Designing a Minibinder for a Bacterial RidA Family Protein

The site on this bacterial RidA family protein poses a problem of mixed chemistry. A strand at the end of the target chain offers nonpolar side chains and backbone groups able to form hydrogen bonds, while the neighboring helices and loops carry charged residues. A binder has to cover the oily surface without stripping water from polar groups that it cannot pair.

The target sequence is: MSSSAESGLQGERIERTRSVDGLPEPTGPYSWAVTWGRLLCISGLRGIDPATGVPVERDDDRLRLIFDHLGRILCHHGCSSRDVLATRVYVTDMARLRPPVNDAYQRFFGPDLPTRTIVEVSALNQGDSVEIEAVAALRSCPGNDGDAELAGDLAGPYGLFFV

The starting design, a minibinder of 74 residues, is: SKNAYLFYEIERAIEYLISLIDSEDDKKELRALLKRLKGLSVDNDDFEDIAYEIIDSLKEIAKDNGIELIVFLR

Here is the predicted structure of the unmutated complex.
């Protein structure tokens, strides 16, 4: 089965993104994002300073950087904050961190809030205090024939994010 | 279309910032920007230039209220 099956298989391909402008390289064996069909799976983001490879010190700055990086990954894939379906938040101190996480959610997602689980954990890597993973919906499957209007036609500002 | 998408993103951002801040003077300015945006046709040759002017104004108002607006290009 030649072109028809190949077109369908292209839409089902798994694609992996290890480099996104403005993000550091992954510090271990993972991709920043993986796509399959309409799913965009995004690795847990921590407020990692691209220059040092370690989390920035202040929690507010960590959260700002997490959402900056989330926005960059979303924009790289032609998505906005409203395309985020689900998130999970890991914090090391619920009482201290849930309020600024809520503030960051309100600024970044606005009226288009994703689902969320927030849990307290005993530790995060490198002494970090907060980590957020996300799943988003692509507006089209990568490689689909009939969606030039999303892939090639988007010019100018695409991601407007309050942080 | 790209302009329709940008229109929607700006409209949503203005409406949200209005809901987030307390300054009545800044809300009045934001409502004026919203009215200007809604008066534009997405088919207007000048749409993108005017949209960027509106985004710049939005950035300044957000900054005055302790909020940063980040703009990403594809």
């Amino acid at each position: 089965m030649s072109s028809s099956a190949e077109s369908g298989l292209q839409g089902e391909r798994i694609e992996r993104t290890r480099s996104v402008d403005g993000l550091p390289e992954p510090t271990g064996p993972y991709s920043w994002a993986v796509t399959w069909g309409r799913l965009l799976c995004i690795s847990g983001l921590r407020g990692i300073d691209p220059a040092t490879g370690v989390p920035v010190e202040r929690d507010d700055d960590r959260l700002r950087l997490i959402f900056d990086h989330l926005g960059r990954i979303l924009c790289h894939h032609g998505c906005s904050s409203r395309d985020v379906l689900a998130t999970r938040v890991y914090v090391t101190d619920m009482a201290r961190l849930r309020p600024p996480v809520n503030d960051a959610y309100q600024r970044f997602f606005g009226p288009d809030l994703p689902t969320r689980t927030i849990v307290e954990v005993s530790a995060l890597n490198q002494g970090d205090s907060v980590e957020i993973e996300a799943v988003a919906a692509l507006r089209s499957c990568p490689g689909n024939d009939g969606d030039a209007e999303l892939a090639g036609d988007l010019a100018g500002p695409y991601g407007l994010f309050f942080v | 279309s790209k302009n329709a998408y940008l229109f929607y993103e700006i409209e949503r951002a203005i409406e949200y910032l209005i809901s987030l801040i307390d300054s009545e003077d800044d809300k009045k300015e934001l409502r004026a920007l919203l009215k200007r945006l809604k008066g534009l046709s997405v088919d207007n040759d000048d749409f993108e230039d005017i949209a960027y002017e509106i985004i710049d104004s939005l950035k300044e108002i957000a900054k005055d209220n302790g909020i940063e607006l980040i703009v990403f290009l594809r």

All structures and binding outcomes here are computational estimates, and none has been tested by experiment. The starting binder meets the target with its first and third helices and a short strand near its C terminus. Each variant is made from the best design so far, called the current lead, and is compared with it.

Changing A to V at position 13 is predicted to destabilize the complex. The alanine, in the binder's first helix, rests against target F162. The variant cannot be placed reliably on the target, so its contacts are unknown, but valine is bulkier and less suited to a helix, and either property could be responsible. Alanine stays.

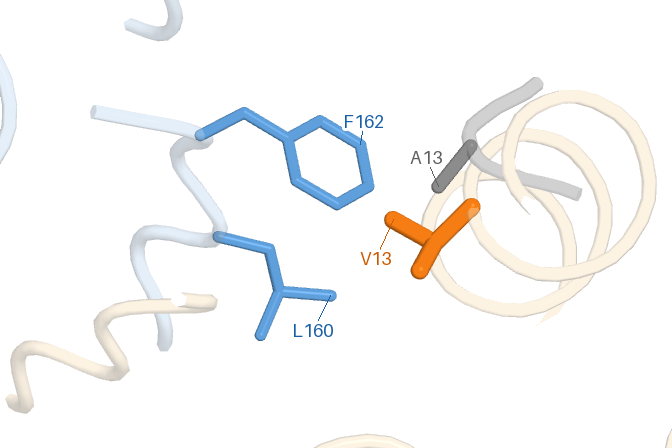
A to V at binder position 13 near target L160 and F162, with the old side chain gray, the new one orange and target residues blue. In every panel, a dashed line is a polar contact in that particular model; a bond that most other predictions lack is treated as absent in the text.

With Y to I at position 52, predicted affinity is about the same. The tyrosine, in the third helix, lies against target P157, whereas isoleucine finds no lasting partner. That contact appears to contribute little, and the starting design remains the current lead.

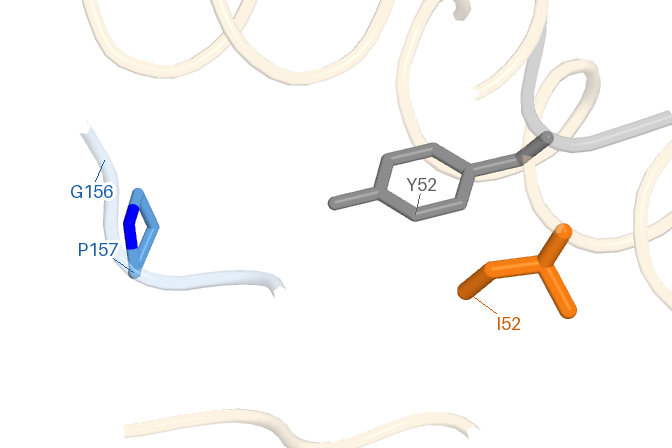
Y to I at binder position 52, with target G156 and P157.

Two mutations together, Y to K at position 5 and L to Y at position 69, give a much lower predicted affinity. In the current lead, Y5 of the first helix contacts target R139 and Y158, and L69 of the strand sits against target L160, F161 and F162. The variant yields no dependable model of the complex. Lysine removes an aromatic surface and tyrosine brings a larger, more polar group to a nonpolar patch, but their effects cannot be separated. Neither is kept.

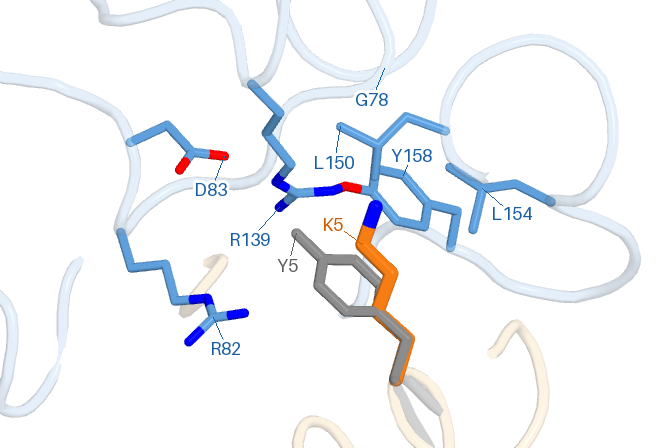
Y to K at binder position 5, overlaid on the earlier design's pose, with target residues including R82, R139 and Y158.

Replacing K with A at position 2 leaves the predicted stability of the complex essentially unchanged. The lysine only grazes target L154 and A155, and alanine still brushes L154, so there seems to be little to gain or lose. The mutation is set aside.

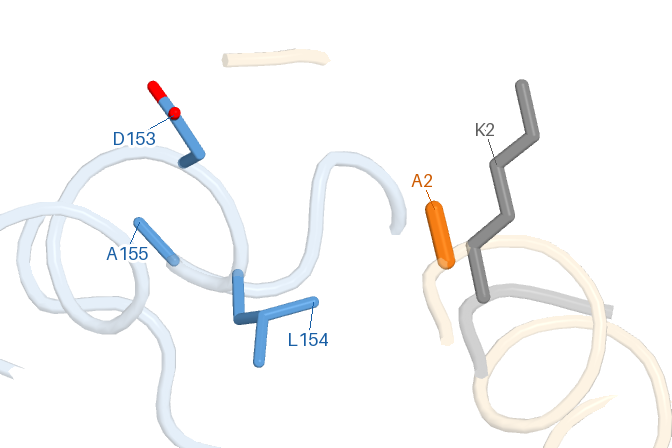
K to A at binder position 2, with target D153, L154 and A155.

The mutation F to L at position 72 is predicted to stabilize the complex greatly. The phenylalanine, on the binder's strand, contacts target D68, G71, R72, C75 and F161, and its backbone forms hydrogen bonds with target Y158 and G159. Leucine settles against target R72, C75, G159 and F161 and retains the backbone bond to G159. Nearby, binder I70 gains side-chain contact with target F161.

Elsewhere, binder E9 loses its salt bridge to target R82, and binder R12 loses its links to target S81 and D112. A plausible reading is that the smaller, more flexible leucine lets the two strands fit together better, and that this outweighs the polar losses. This variant becomes the current lead.

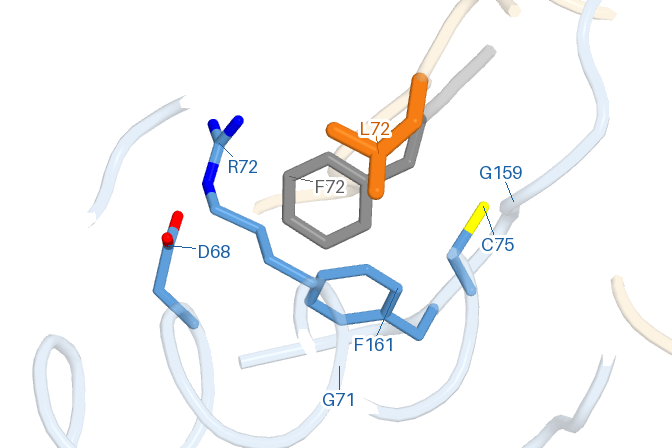
F to L at binder position 72, with target D68, G71, R72, C75, G159 and F161.

Predicted affinity holds steady after K to S at position 2. In the current lead the lysine leans on target Y158, and serine gives up that contact at no evident cost. As with alanine, the position seems indifferent, and lysine stays.

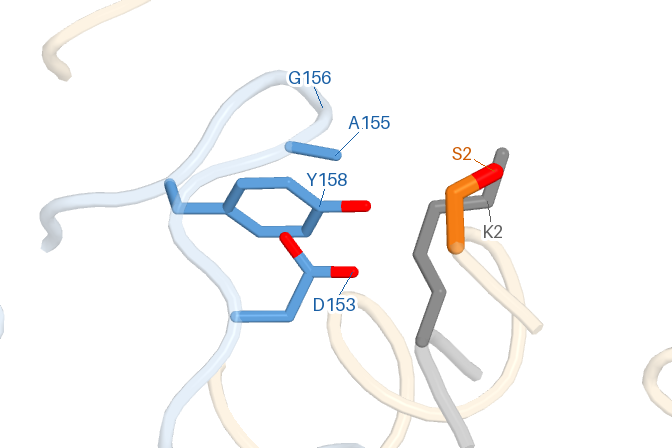
K to S at binder position 2, with target D153, A155, G156 and Y158.

Combining F to H at position 7 with L to G at position 73 raises predicted affinity. Neither residue at position 7 engages the target consistently. At position 73, just past the binder's strand, leucine skims target A155, while glycine lightly touches target P157 and Y158. Binder L6 gains contact with target Y158, and the salt bridges from binder E9 to target R82 and binder R12 to target D112 return. Glycine may allow the end of the chain to relax, although neither mutation can be credited alone. Both are carried forward.

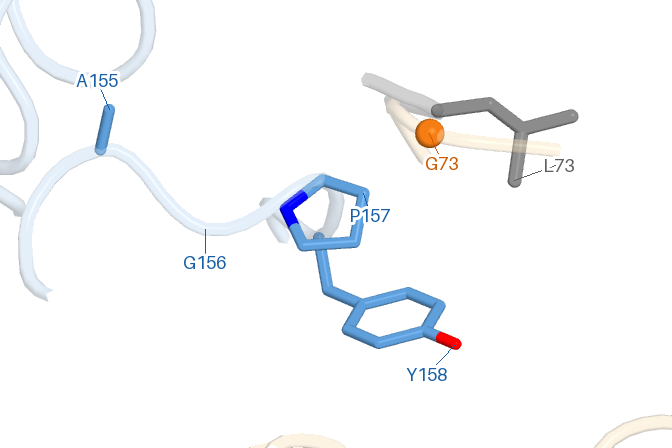
L to G at binder position 73, with target A155, G156, P157 and Y158.

The variant with E to S at position 48 is predicted to be about as stable a complex as the current lead. The glutamate, in the third helix, has only a glancing contact with target Y158, which serine loses. New contacts appear from binder Y5 to target G156 and from binder A13 to target L160, but bring no clear benefit. The current lead stands.

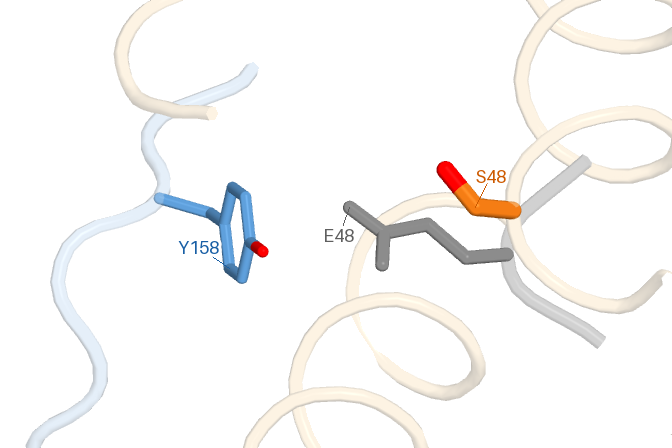
E to S at binder position 48, with target Y158.

Predicted affinity is higher with Y to I at position 16. The tyrosine reaches from the first helix across target Q106, R107, G110, P111 and F162, and forms a hydrogen bond to the backbone of Q106. Isoleucine keeps only the contacts with G110 and F162. However, binder R12 now bonds to the backbone of target F109, and binder L58 reaches target F162. The compact side chain may let its neighbors approach more closely, which shows why a residue should be judged together with its surroundings. The variant becomes the current lead.

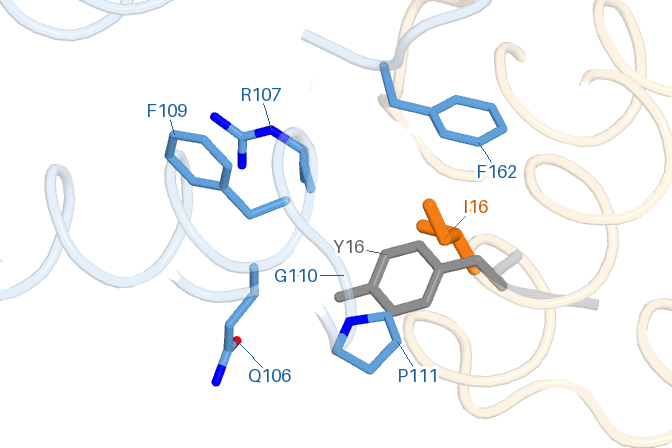
Y to I at binder position 16, with target Q106, R107, F109, G110, P111 and F162.

Pairing I to Y at position 16 with I to Y at position 70 is predicted to destabilize the complex severely. In the current lead, I16 touches target G110 and F162, while I70 lies against target F161 and V163 and shares a backbone hydrogen bond with F161. No trustworthy bound arrangement emerges for the variant. Restoring Y16 undoes the preceding gain, but earlier leads accommodated that tyrosine, so the ring at position 70 probably adds to the damage. Both isoleucines stay.

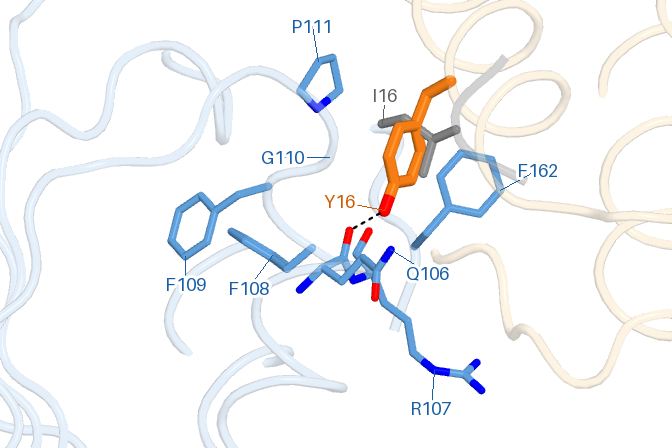
I to Y at binder position 16, with target Q106 through P111 and F162.

Exchanging R for K at position 74 makes no appreciable difference to predicted affinity. Either residue, at the binder's C terminus, makes only marginal contact with target Y158, and the positive charge is preserved. Arginine is retained.

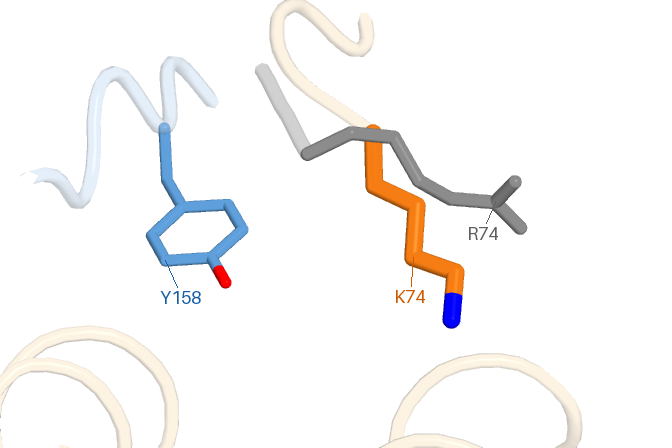
R to K at binder position 74, with target Y158.

Predicted affinity falls sharply with I to R at position 55. The isoleucine, in the third helix, presses against target L160, and arginine does so too. Binder E9 gains a salt bridge to target R139 and binder V71 meets target L160, while binder I67 loses contact with target R107. The likely cost is that a charged group now occupies a nonpolar part of the interface, where it is poorly solvated. A contact can persist even when its chemistry is unsuitable. The mutation is dropped.

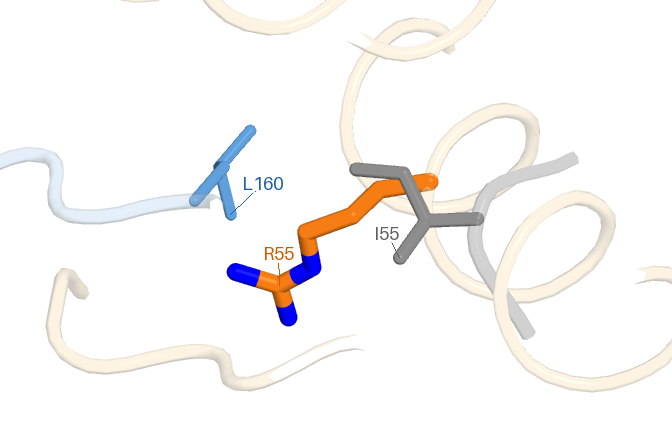
I to R at binder position 55, with target L160.

Changing I to F at position 70 is predicted to destabilize the complex strongly. Phenylalanine preserves the backbone hydrogen bond to target F161 and the contacts with target F161 and V163, and it also reaches target D68. These contacts do not explain the loss. Taken with the earlier tyrosine variant, the result suggests that an aromatic ring fits poorly here, whereas isoleucine, branched close to the backbone, is well suited to a strand. The current lead keeps I70.

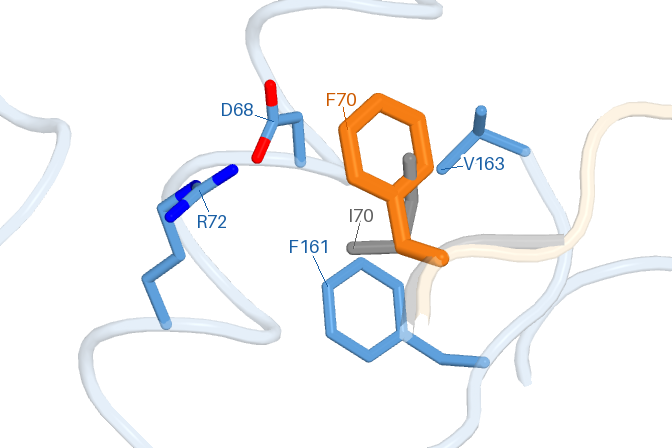
I to F at binder position 70, with target D68, R72, F161 and V163.

The charge reversal E to R at position 68 leaves predicted affinity level. Both residues rest against target V163 and form a backbone hydrogen bond with it, a bond that does not depend on side-chain charge. The salt bridge that binder E68 makes with target R64 in the starting design is already absent from the current lead, which may explain the tolerance. Glutamate stays.

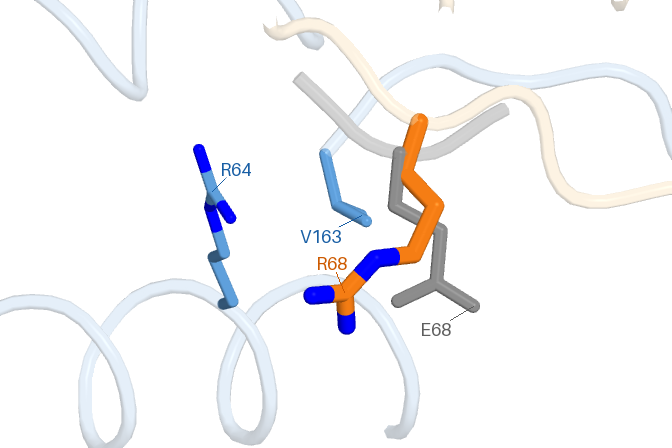
E to R at binder position 68, with target R64 and V163.

A variant carrying E to K at position 15 and E to K at position 68 is predicted neither to stabilize nor to destabilize the complex. Position 15, in the first helix, has no regular target partner with either residue, and binder K68 keeps the same backbone bond and contact with target V163. Charge again seems unimportant at position 68, and neither mutation is adopted.

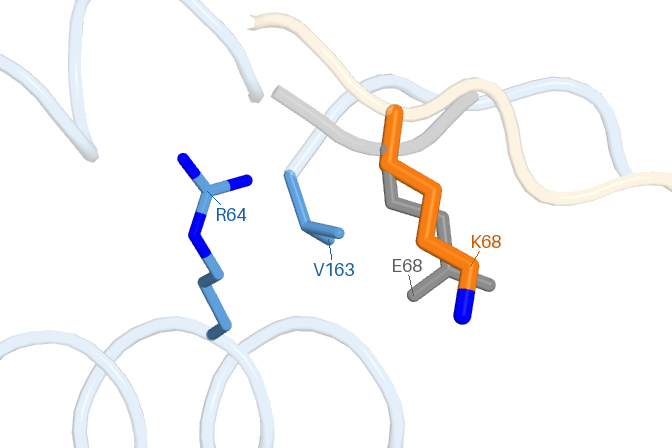
E to K at binder position 68, with target R64 and V163.

With L to R at position 6, predicted affinity is much as before. Both side chains lie against target Y158, and binder I10 and V71 gain contact with target L160. Arginine's long aliphatic stem may stand in for leucine while its charged tip stays in water. The current lead is unchanged.

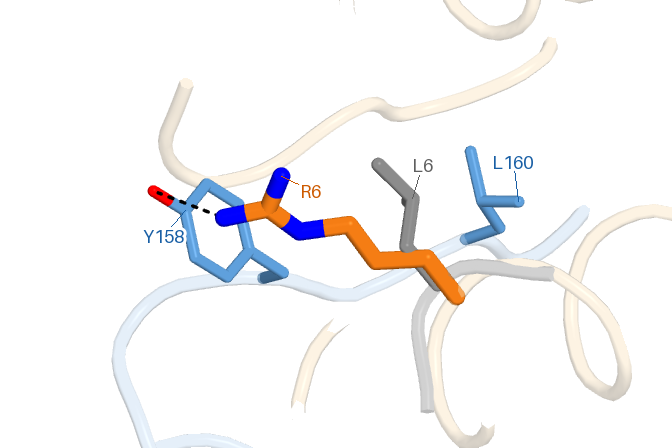
L to R at binder position 6, with target Y158 and L160.

The best design overall carries F to H at position 7, Y to I at position 16, F to L at position 72 and L to G at position 73. Its predicted affinity is much higher than that of the starting design, and its interface is modelled with confidence.

Its sequence is: SKNAYLHYEIERAIEILISLIDSEDDKKELRALLKRLKGLSVDNDDFEDIAYEIIDSLKEIAKDNGIELIVLGR

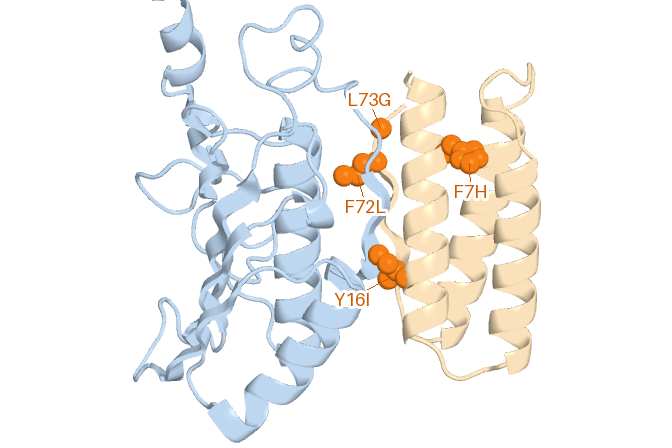
The whole final complex, with the target pale blue, the binder pale orange and the side chains that differ from the start as orange spheres.

For this target, the predictions favor a binder strand that pairs with the target's terminal strand, with backbone hydrogen bonds from binder positions 68, 70 and 72 to target V163, F161 and G159. Position 68 accepts either charge, but positions 70 and 72 do best with medium-sized aliphatic side chains, isoleucine and leucine respectively. Binder I55 and L69 cover target L160, and a nonpolar cluster that includes a small alanine at position 13 and a compact isoleucine at position 16 surrounds target F162.

At the polar rim, binder E9 and R12 pair with target R82 and D112 in the model, although no variant tests them directly. Histidine at position 7 and glycine at position 73 are favored as a pair, and binder positions 2, 6, 15, 48, 52 and 74 tolerate the substitutions tried. The predictions argue against aromatic rings at positions 16, 70 and 72, valine at position 13, arginine at position 55, and the combination of lysine at position 5 with tyrosine at position 69.